Designing a minibinder for a protein arginine phosphatase

A surface that mixes hydrophobic, polar and charged side chains poses a double problem: a binder must shield the nonpolar groups from water while finding partners for any polar groups it buries. The target here, the low molecular weight protein arginine phosphatase from Proteinivorax, presents such a surface, built from loops and helices.

Target sequence: MILLVCTGNTCRSPLAAAYLDSITGEDVQVLSAGLMAFDDMPASEYSKKVAEEAGLDISKHKSKQVTQNLVKSAGLILTMTKAHKNTLLNTFPESKGKVYTLKEHSMLYNKDKRTSKSYDITDPFGRTKEEYMECFQEIKESLQHLGKK

The starting design is a three-helix minibinder of 67 residues: QRRLERLLDEMERAGKKDGNEKLERLARQARRNYYDFVRKNKDPEDVEKIVSEYEKIARSVLEKYLQ

Structure prediction before any mutation:
Amino acid sequence: MILLVCTGNTCRSPLAAAYLDSITGEDVQVLSAGLMAFDDMPASEYSKKVAEEAGLDISKHKSKQVTQNLVKSAGLILTMTKAHKNTLLNTFPESKGKVYTLKEHSMLYNKDKRTSKSYDITDPFGRTKEEYMECFQEIKESLQHLGKK
Amino acid sequence: QRRLERLLDEMERAGKKDGNEKLERLARQARRNYYDFVRKNKDPEDVEKIVSEYEKIARSVLEKYLQ
Repeated sequence: MILLVCTGNTCRSPLAAAYLDSITGEDVQVLSAGLMAFDDMPASEYSKKVAEEAGLDISKHKSKQVTQNLVKSAGLILTMTKAHKNTLLNTFPESKGKVYTLKEHSMLYNKDKRTSKSYDITDPFGRTKEEYMECFQEIKESLQHLGKK
Repeated sequence: QRRLERLLDEMERAGKKDGNEKLERLARQARRNYYDFVRKNKDPEDVEKIVSEYEKIARSVLEKYLQ
């Protein structure tokens, strides 16, 4: 199982999980969660809209908090930022060796070092739909290497 | 961060005053999450980034139940 993590599990990680699931096979389970999430919140409206425009449906998404069981079940944990990664390592030491930021993990499999100077996916919360689309594009570019083709 | 702490105090107090048990519970849950986070995470840059993101989320969620 691959676990996608952001802070609230409403903006970035639902988009990342939906995209990753769409490019992996049925034998790959993809989930998302938040470091400090309120439970059962829907994905943000702009996240639902940009997903829909890409042919992805996150209208049924319900936010959830990262748990020890989720961390133990994951074979790979991908975070939006380095702060998220460090928080997971501090809170769940058993994540050691299997947690990376999206961009960090992507760089392990790509030699192109001219990507963004920041290794973080910026939080689009409260911003425009265009900013959500840019965020989603960055997410997709950072996950492509995990796809079947 | 003091802004997040003030928000949580304000929302818990508002929940108690108006008998809004859901707002009060959510505000207390958010405060517990925040304190657990800062207790376990000491890097100032990491804390600032996560707390800033959480403040926006908490404000949006808690204000939805205000009134």

All structures and effects on binding described here are computed, not measured. Each mutant is built on and compared with the baseline, the best design so far.

1. Q29→R with K64→L leaves predicted binding about the same. On the binder's helix 2, Q29 only grazes target A37, whereas arginine forms a salt bridge with target D39. On helix 3, K64 has no lasting contact, and leucine just reaches target M41. The new ion pair may do little more than repay the cost of shedding water. Neither mutation is kept.

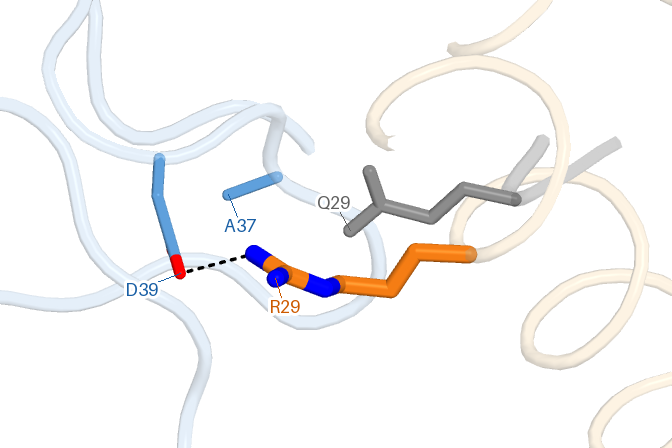
Q29→R beside target A37 and D39, with the old side chain in gray, the new one in orange and target residues in blue. Dashes in these pictures mark polar contacts in a single prediction; the text counts only contacts that most of the models share.

2. With D46→N and A58→S, both on helix 3, the complex is predicted to be about as stable as before. Asparagine preserves the packing against target A83 and the hydrogen bond to target N86, and adds a bond to target T87. Serine, like alanine, lies against target F38. Both sites seem to tolerate these small changes, and the baseline stays.

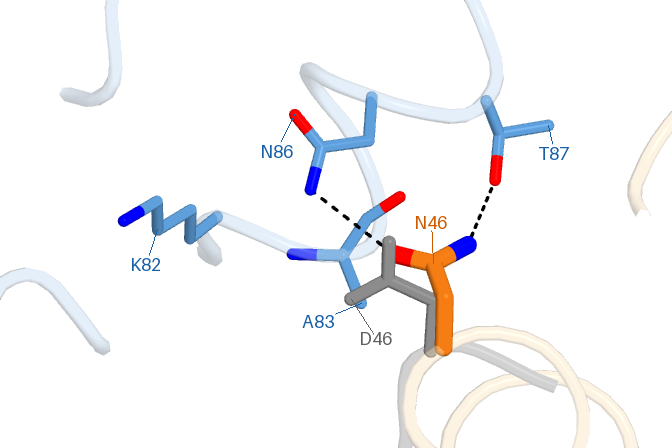
D46→N with target K82, A83, N86 and T87.

3. The mutant carrying I50→V and V61→H is predicted to bind about as well as the baseline and is set aside. Shortening binder residue 50, on helix 3, retains contact with target A83 but gives up target H84. Histidine meets target F38 and M41 as valine does, which suggests room for a larger side chain at position 61.

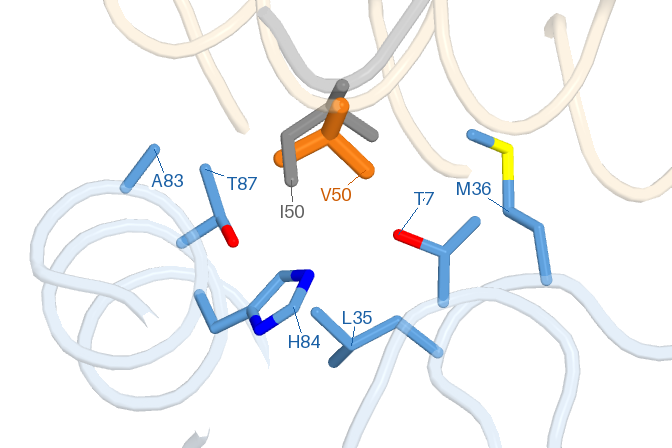
I50→V among target M36, A83, H84 and T87.

4. A30→M and E53→I together are predicted to destabilize the complex greatly and are rejected. In the baseline, A30 on helix 2 rests against target F38, while E53 on helix 3 hydrogen-bonds to target T7 and H84 and pairs with target R12. The mutant cannot be placed reliably on the target. Isoleucine cannot make those polar interactions and methionine may crowd the aromatic ring, so either could be responsible.

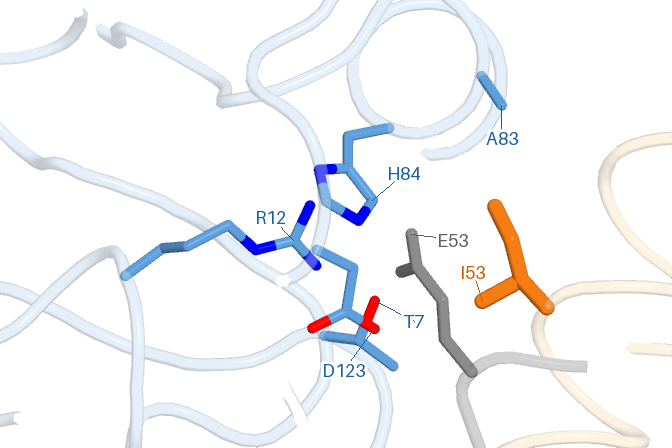
E53→I with target T7, R12, H84 and D123.

5. Combining V38→L with K49→E gives a design predicted to bind better. Binder residue 38, on helix 2, has no persistent target contact in either form. On helix 3, K49 simply touches target A83, whereas glutamate also packs against target T81 and hydrogen-bonds to it. That bond plausibly outweighs repulsion from nearby target D120, although the mutations are not tested separately. Both enter the baseline.

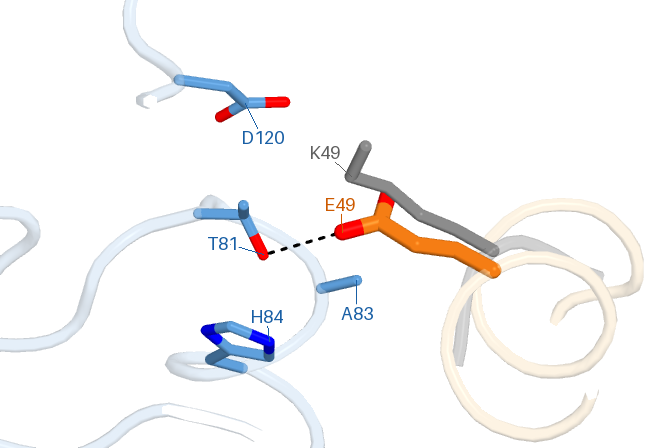
K49→E with target T81, A83, H84 and D120.

6. G15→A with K40→H makes no appreciable difference to predicted stability. Binder position 15, on helix 1, stays out of the interface. Near the end of helix 2, histidine settles against target N90 and T91, which lysine only brushes. Elsewhere, binder I50 gains contact with target H84 while binder N33 loses target M36, so the changes may offset one another. The baseline stands.

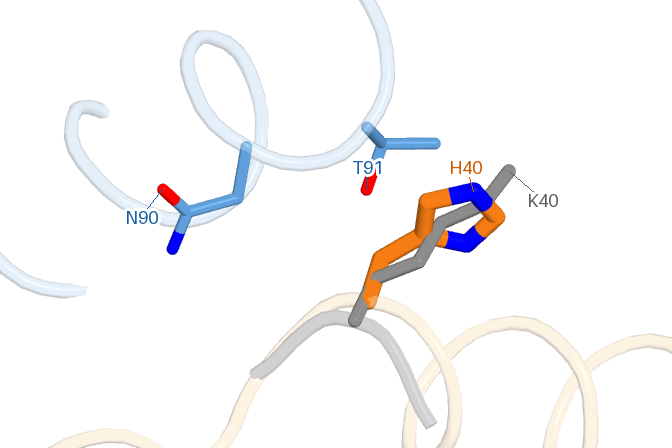
K40→H beside target N90 and T91.

7. K40→H, now paired with V61→I, is predicted to stabilize the complex. Histidine again packs more closely than lysine against target T91. Isoleucine retains valine's contacts with target F38 and M41, and its extra carbon may cover this hydrophobic patch more fully. Comparison with mutant 6 points toward V61→I without isolating it. Both mutations are carried forward.

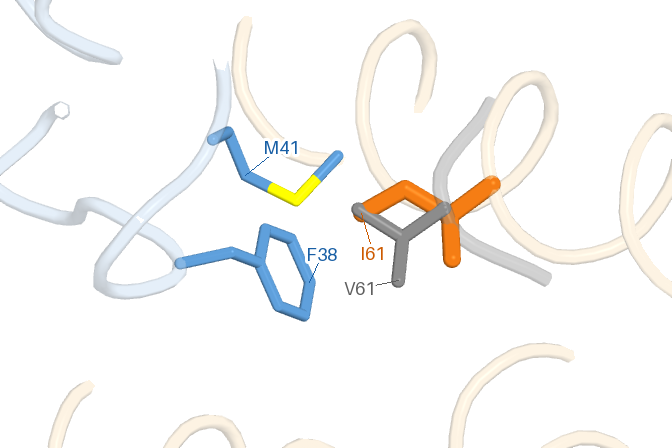
V61→I beside target F38 and M41.

8. The F37→M, E53→K mutant is predicted to bind far worse and is discarded. On helix 2, methionine preserves phenylalanine's contacts with target M36 and T87. Lysine gains a salt bridge to target D123, but loses the hydrogen bonds to target T7 and H84 and brings positive charge close to target R12. Binder E49 also parts from target T81. The charge reversal is the likelier cause, suggesting that this pocket prefers an anion despite its aspartate.

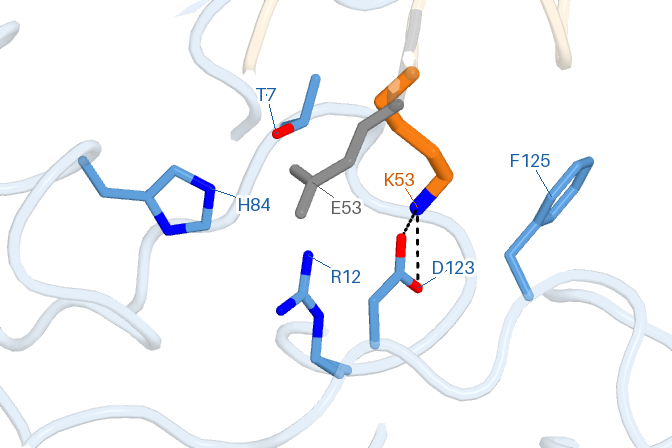
E53→K with target T7, R12, H84, D123 and F125.

9. M11→Y with K56→M is predicted to destabilize the complex. On helix 1, M11 packs against target F38, but tyrosine finds no stable contact, and binder L8 loses the ring too. On helix 3, methionine lies against target F125 just as lysine does. Poorer enclosure of target F38 is a plausible explanation, and neither mutation is retained.

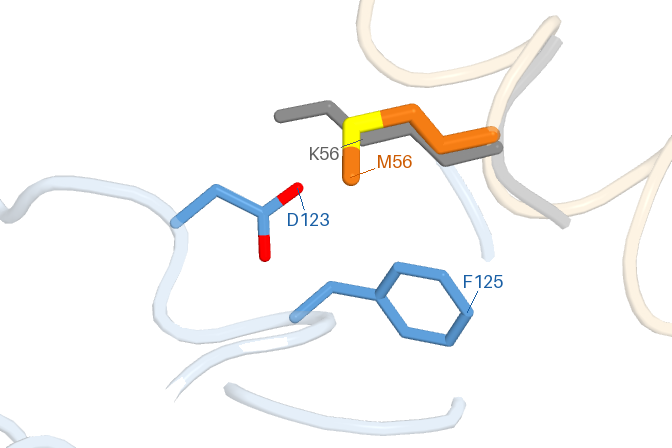
K56→M beside target D123 and F125.

10. Introducing A30→I and I50→F makes predicted binding far worse, so the baseline is unchanged. Before mutation, A30 abuts target F38 and I50 fits against target A83 and H84. Afterward, no dependable bound arrangement emerges. Both mutations add bulk where the proteins already meet, so crowding at either site is a reasonable inference.

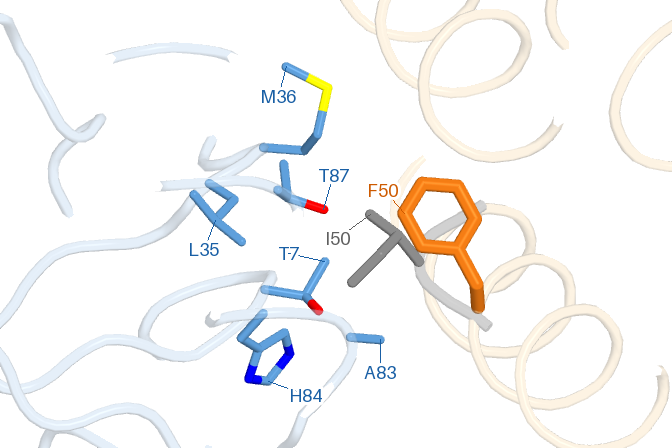
I50→F among target M36, A83, H84 and T87.

11. L26→M and I50→R are predicted to destabilize the complex severely and are dropped. On helix 2, methionine maintains leucine's contact with target F38. Arginine leaves target A83, lies along target M36 and H84, and hydrogen-bonds to target T7, while binder E49 loses its hold on target T81 and A83. A long, charged side chain here probably disrupts more than its hydrogen bond repays.

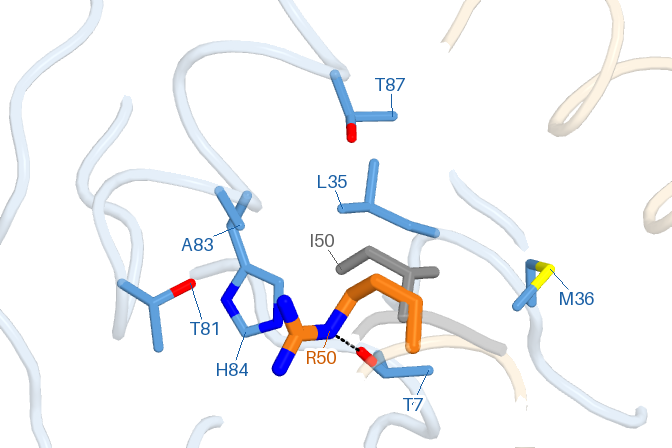
I50→R with target T7, M36, T81, A83 and H84.

12. For Y54→F with K56→I, both on helix 3, predicted binding is essentially unchanged. Phenylalanine covers target M36, A37 and F38 as tyrosine does, and isoleucine takes over lysine's contact with target F125. Neither the hydroxyl nor the positive charge appears essential. The mutant is not adopted.

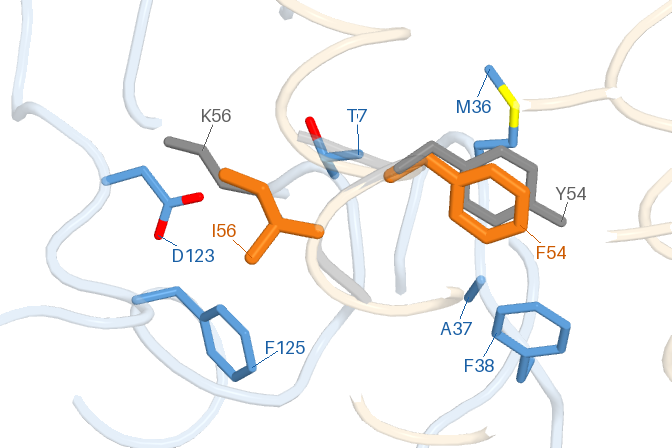
Y54→F and K56→I with target M36, A37, F38 and F125.

13. L26→F with D36→E, both on helix 2, is predicted to bind much like the baseline, which remains in place. Phenylalanine keeps target F38 and reaches target M41, but binder L8 loses its contact with target F38, perhaps an even exchange. Glutamate gives up only aspartate's marginal contact with target T91.

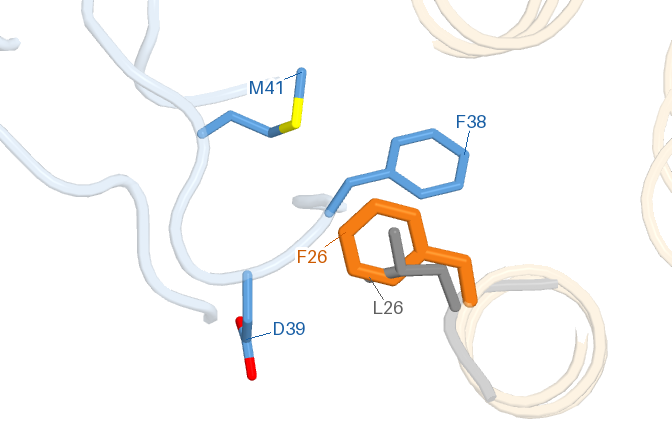
L26→F beside target F38, D39 and M41.

14. With I50→V and Y54→A, the design is predicted to bind far better. Residue 50 of the binder trades target A83 and H84 for target M36. Alanine retains that same methionine but gives up tyrosine's contacts with target A37 and F38. New contacts join binder N33 to target Q65 and binder Y34 to target M36, and binder loop residue N41 hydrogen-bonds to target T91. Removing bulk may let the helices seat more snugly. I50→V brings no gain in mutant 3, so Y54→A or the combination may be what matters. Both join the baseline.

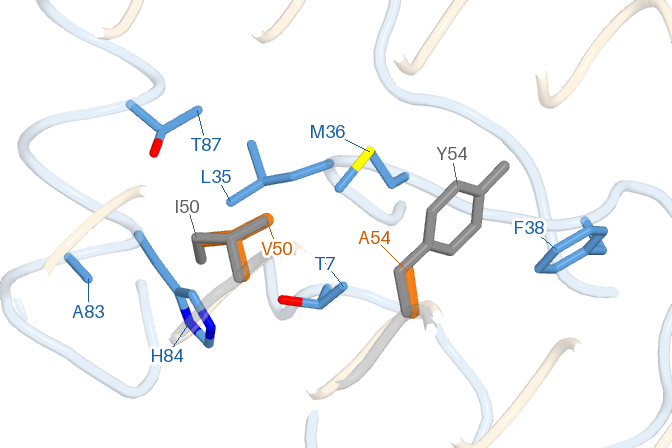
I50→V and Y54→A with target M36, F38, A83 and H84.

15. E21→R and F37→L, both on helix 2, have little effect on predicted stability and are not kept. Binder position 21 has no regular partner in either form. Leucine holds target T87 but, unlike phenylalanine, misses target M36. Binder N33 picks up that methionine, which may compensate.

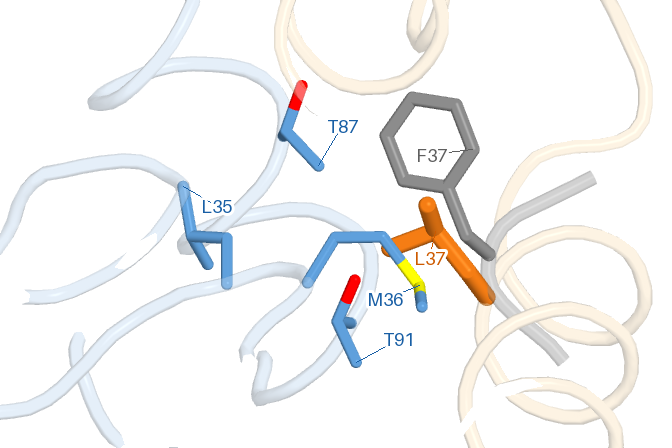
F37→L with target L35, M36, T87 and T91.

16. The A58→G, S60→V mutant is predicted to bind worse and is rejected. On helix 3, glycine scarcely reaches target F38, against which alanine packs, and binder V51 loses target M36. Valine makes fuller contact with target F125 than serine does. The missing methyl group may outweigh that gain, and neither glycine nor valine is a good helix former.

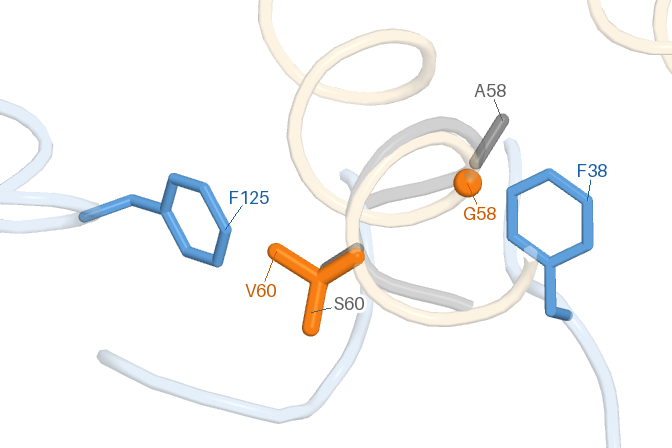
A58→G and S60→V beside target F38 and F125.

17. L8→W with E53→F is predicted to destabilize the complex greatly, and the baseline stays. L8, on helix 1, normally touches target F38, while E53 engages target T7, R12 and H84. The mutant's placement is too uncertain to assign contacts. Phenylalanine cannot replace the carboxylate's bonds, an explanation consistent with mutants 4 and 8, although the bulky tryptophan may contribute.

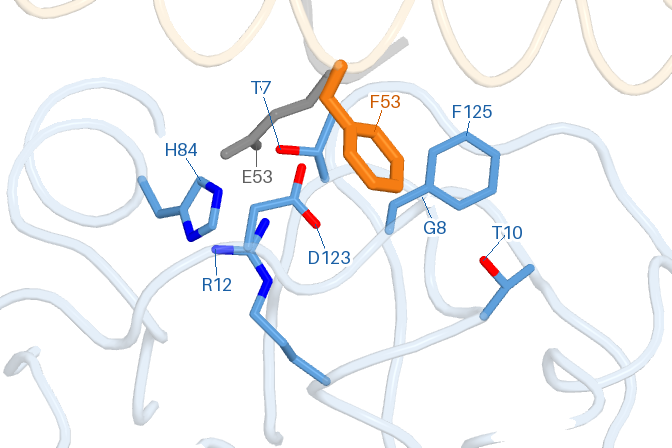
E53→F with target T7, R12, H84 and D123.

18. After D36→N and I57→Q, predicted binding is about level with the baseline. Asparagine, like aspartate, only skims target T91. On helix 3, glutamine retains isoleucine's contacts with target G8 and F38, but exchanges packing against target F125 for a hydrogen bond to target T10. The trade appears even, and neither mutation is carried forward.

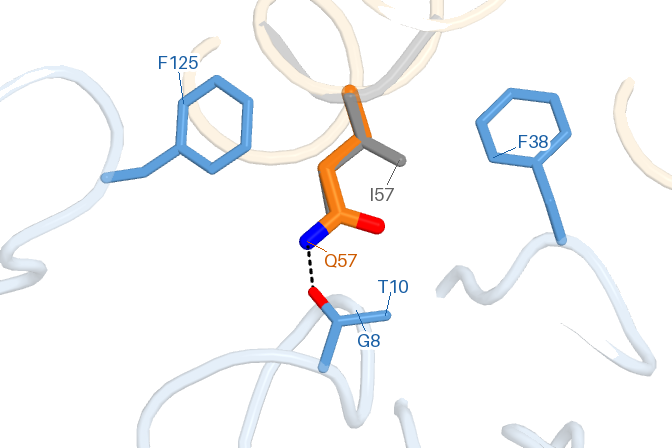
I57→Q with target G8, T10, F38 and F125.

19. L26→V together with A54→M yields a design predicted to bind worse. Valine keeps target F38 but loses leucine's contact with target D39. Methionine extends beyond target M36 to touch target F38, while binder V51 loses target M36. Renewed bulk at position 54 may undo the fit gained in mutant 14, though the shorter residue 26 could also matter. Both are discarded.

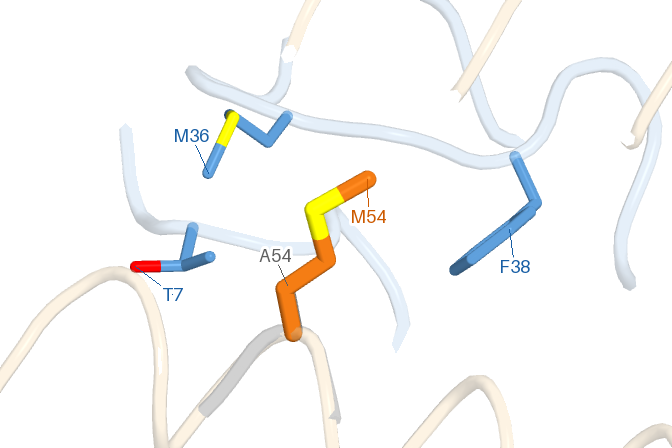
A54→M with target T7, M36 and F38.

The best design overall is mutant 14, which is predicted to bind far better than the starting design and has a confidently modelled interface. It carries V38→L, K40→H, K49→E, I50→V, Y54→A and V61→I.

Final sequence: QRRLERLLDEMERAGKKDGNEKLERLARQARRNYYDFLRHNKDPEDVEEVVSEAEKIARSILEKYLQ

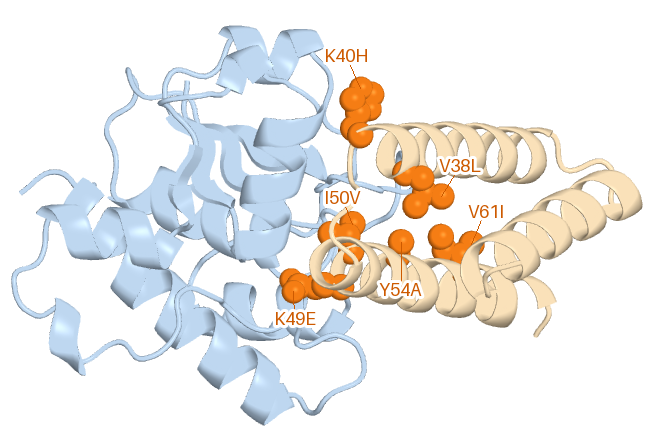
The final complex, with the target in pale blue, the binder in pale orange and side chains that differ from the start as orange spheres.

The predictions favor a binder that surrounds the target's hydrophobic loop residues and supplies a carboxylate to its polar pocket. Target F38 is enclosed by binder L8, M11, L26, I57 and I61, together with the small A30 and A58. Target M36 sits against the binder's compact V50, V51 and A54 and its aromatic Y34 and F37. Glutamate is favored at binder position 53, where it meets target T7, R12 and H84.

Around this core, the favored design uses polar side chains: binder E49 bonds to target T81, binder D46 to target N86, and binder H40 and N41 engage target N90 and T91. Changes best avoided, bearing in mind that each is tested alongside another, are replacing E53, adding bulk at binder positions 30, 50 or 54, placing large aromatics at 8 or 11, and putting glycine at 58. For this target, the predictions favor a close fit over large side chains or an extra polar contact at the rim.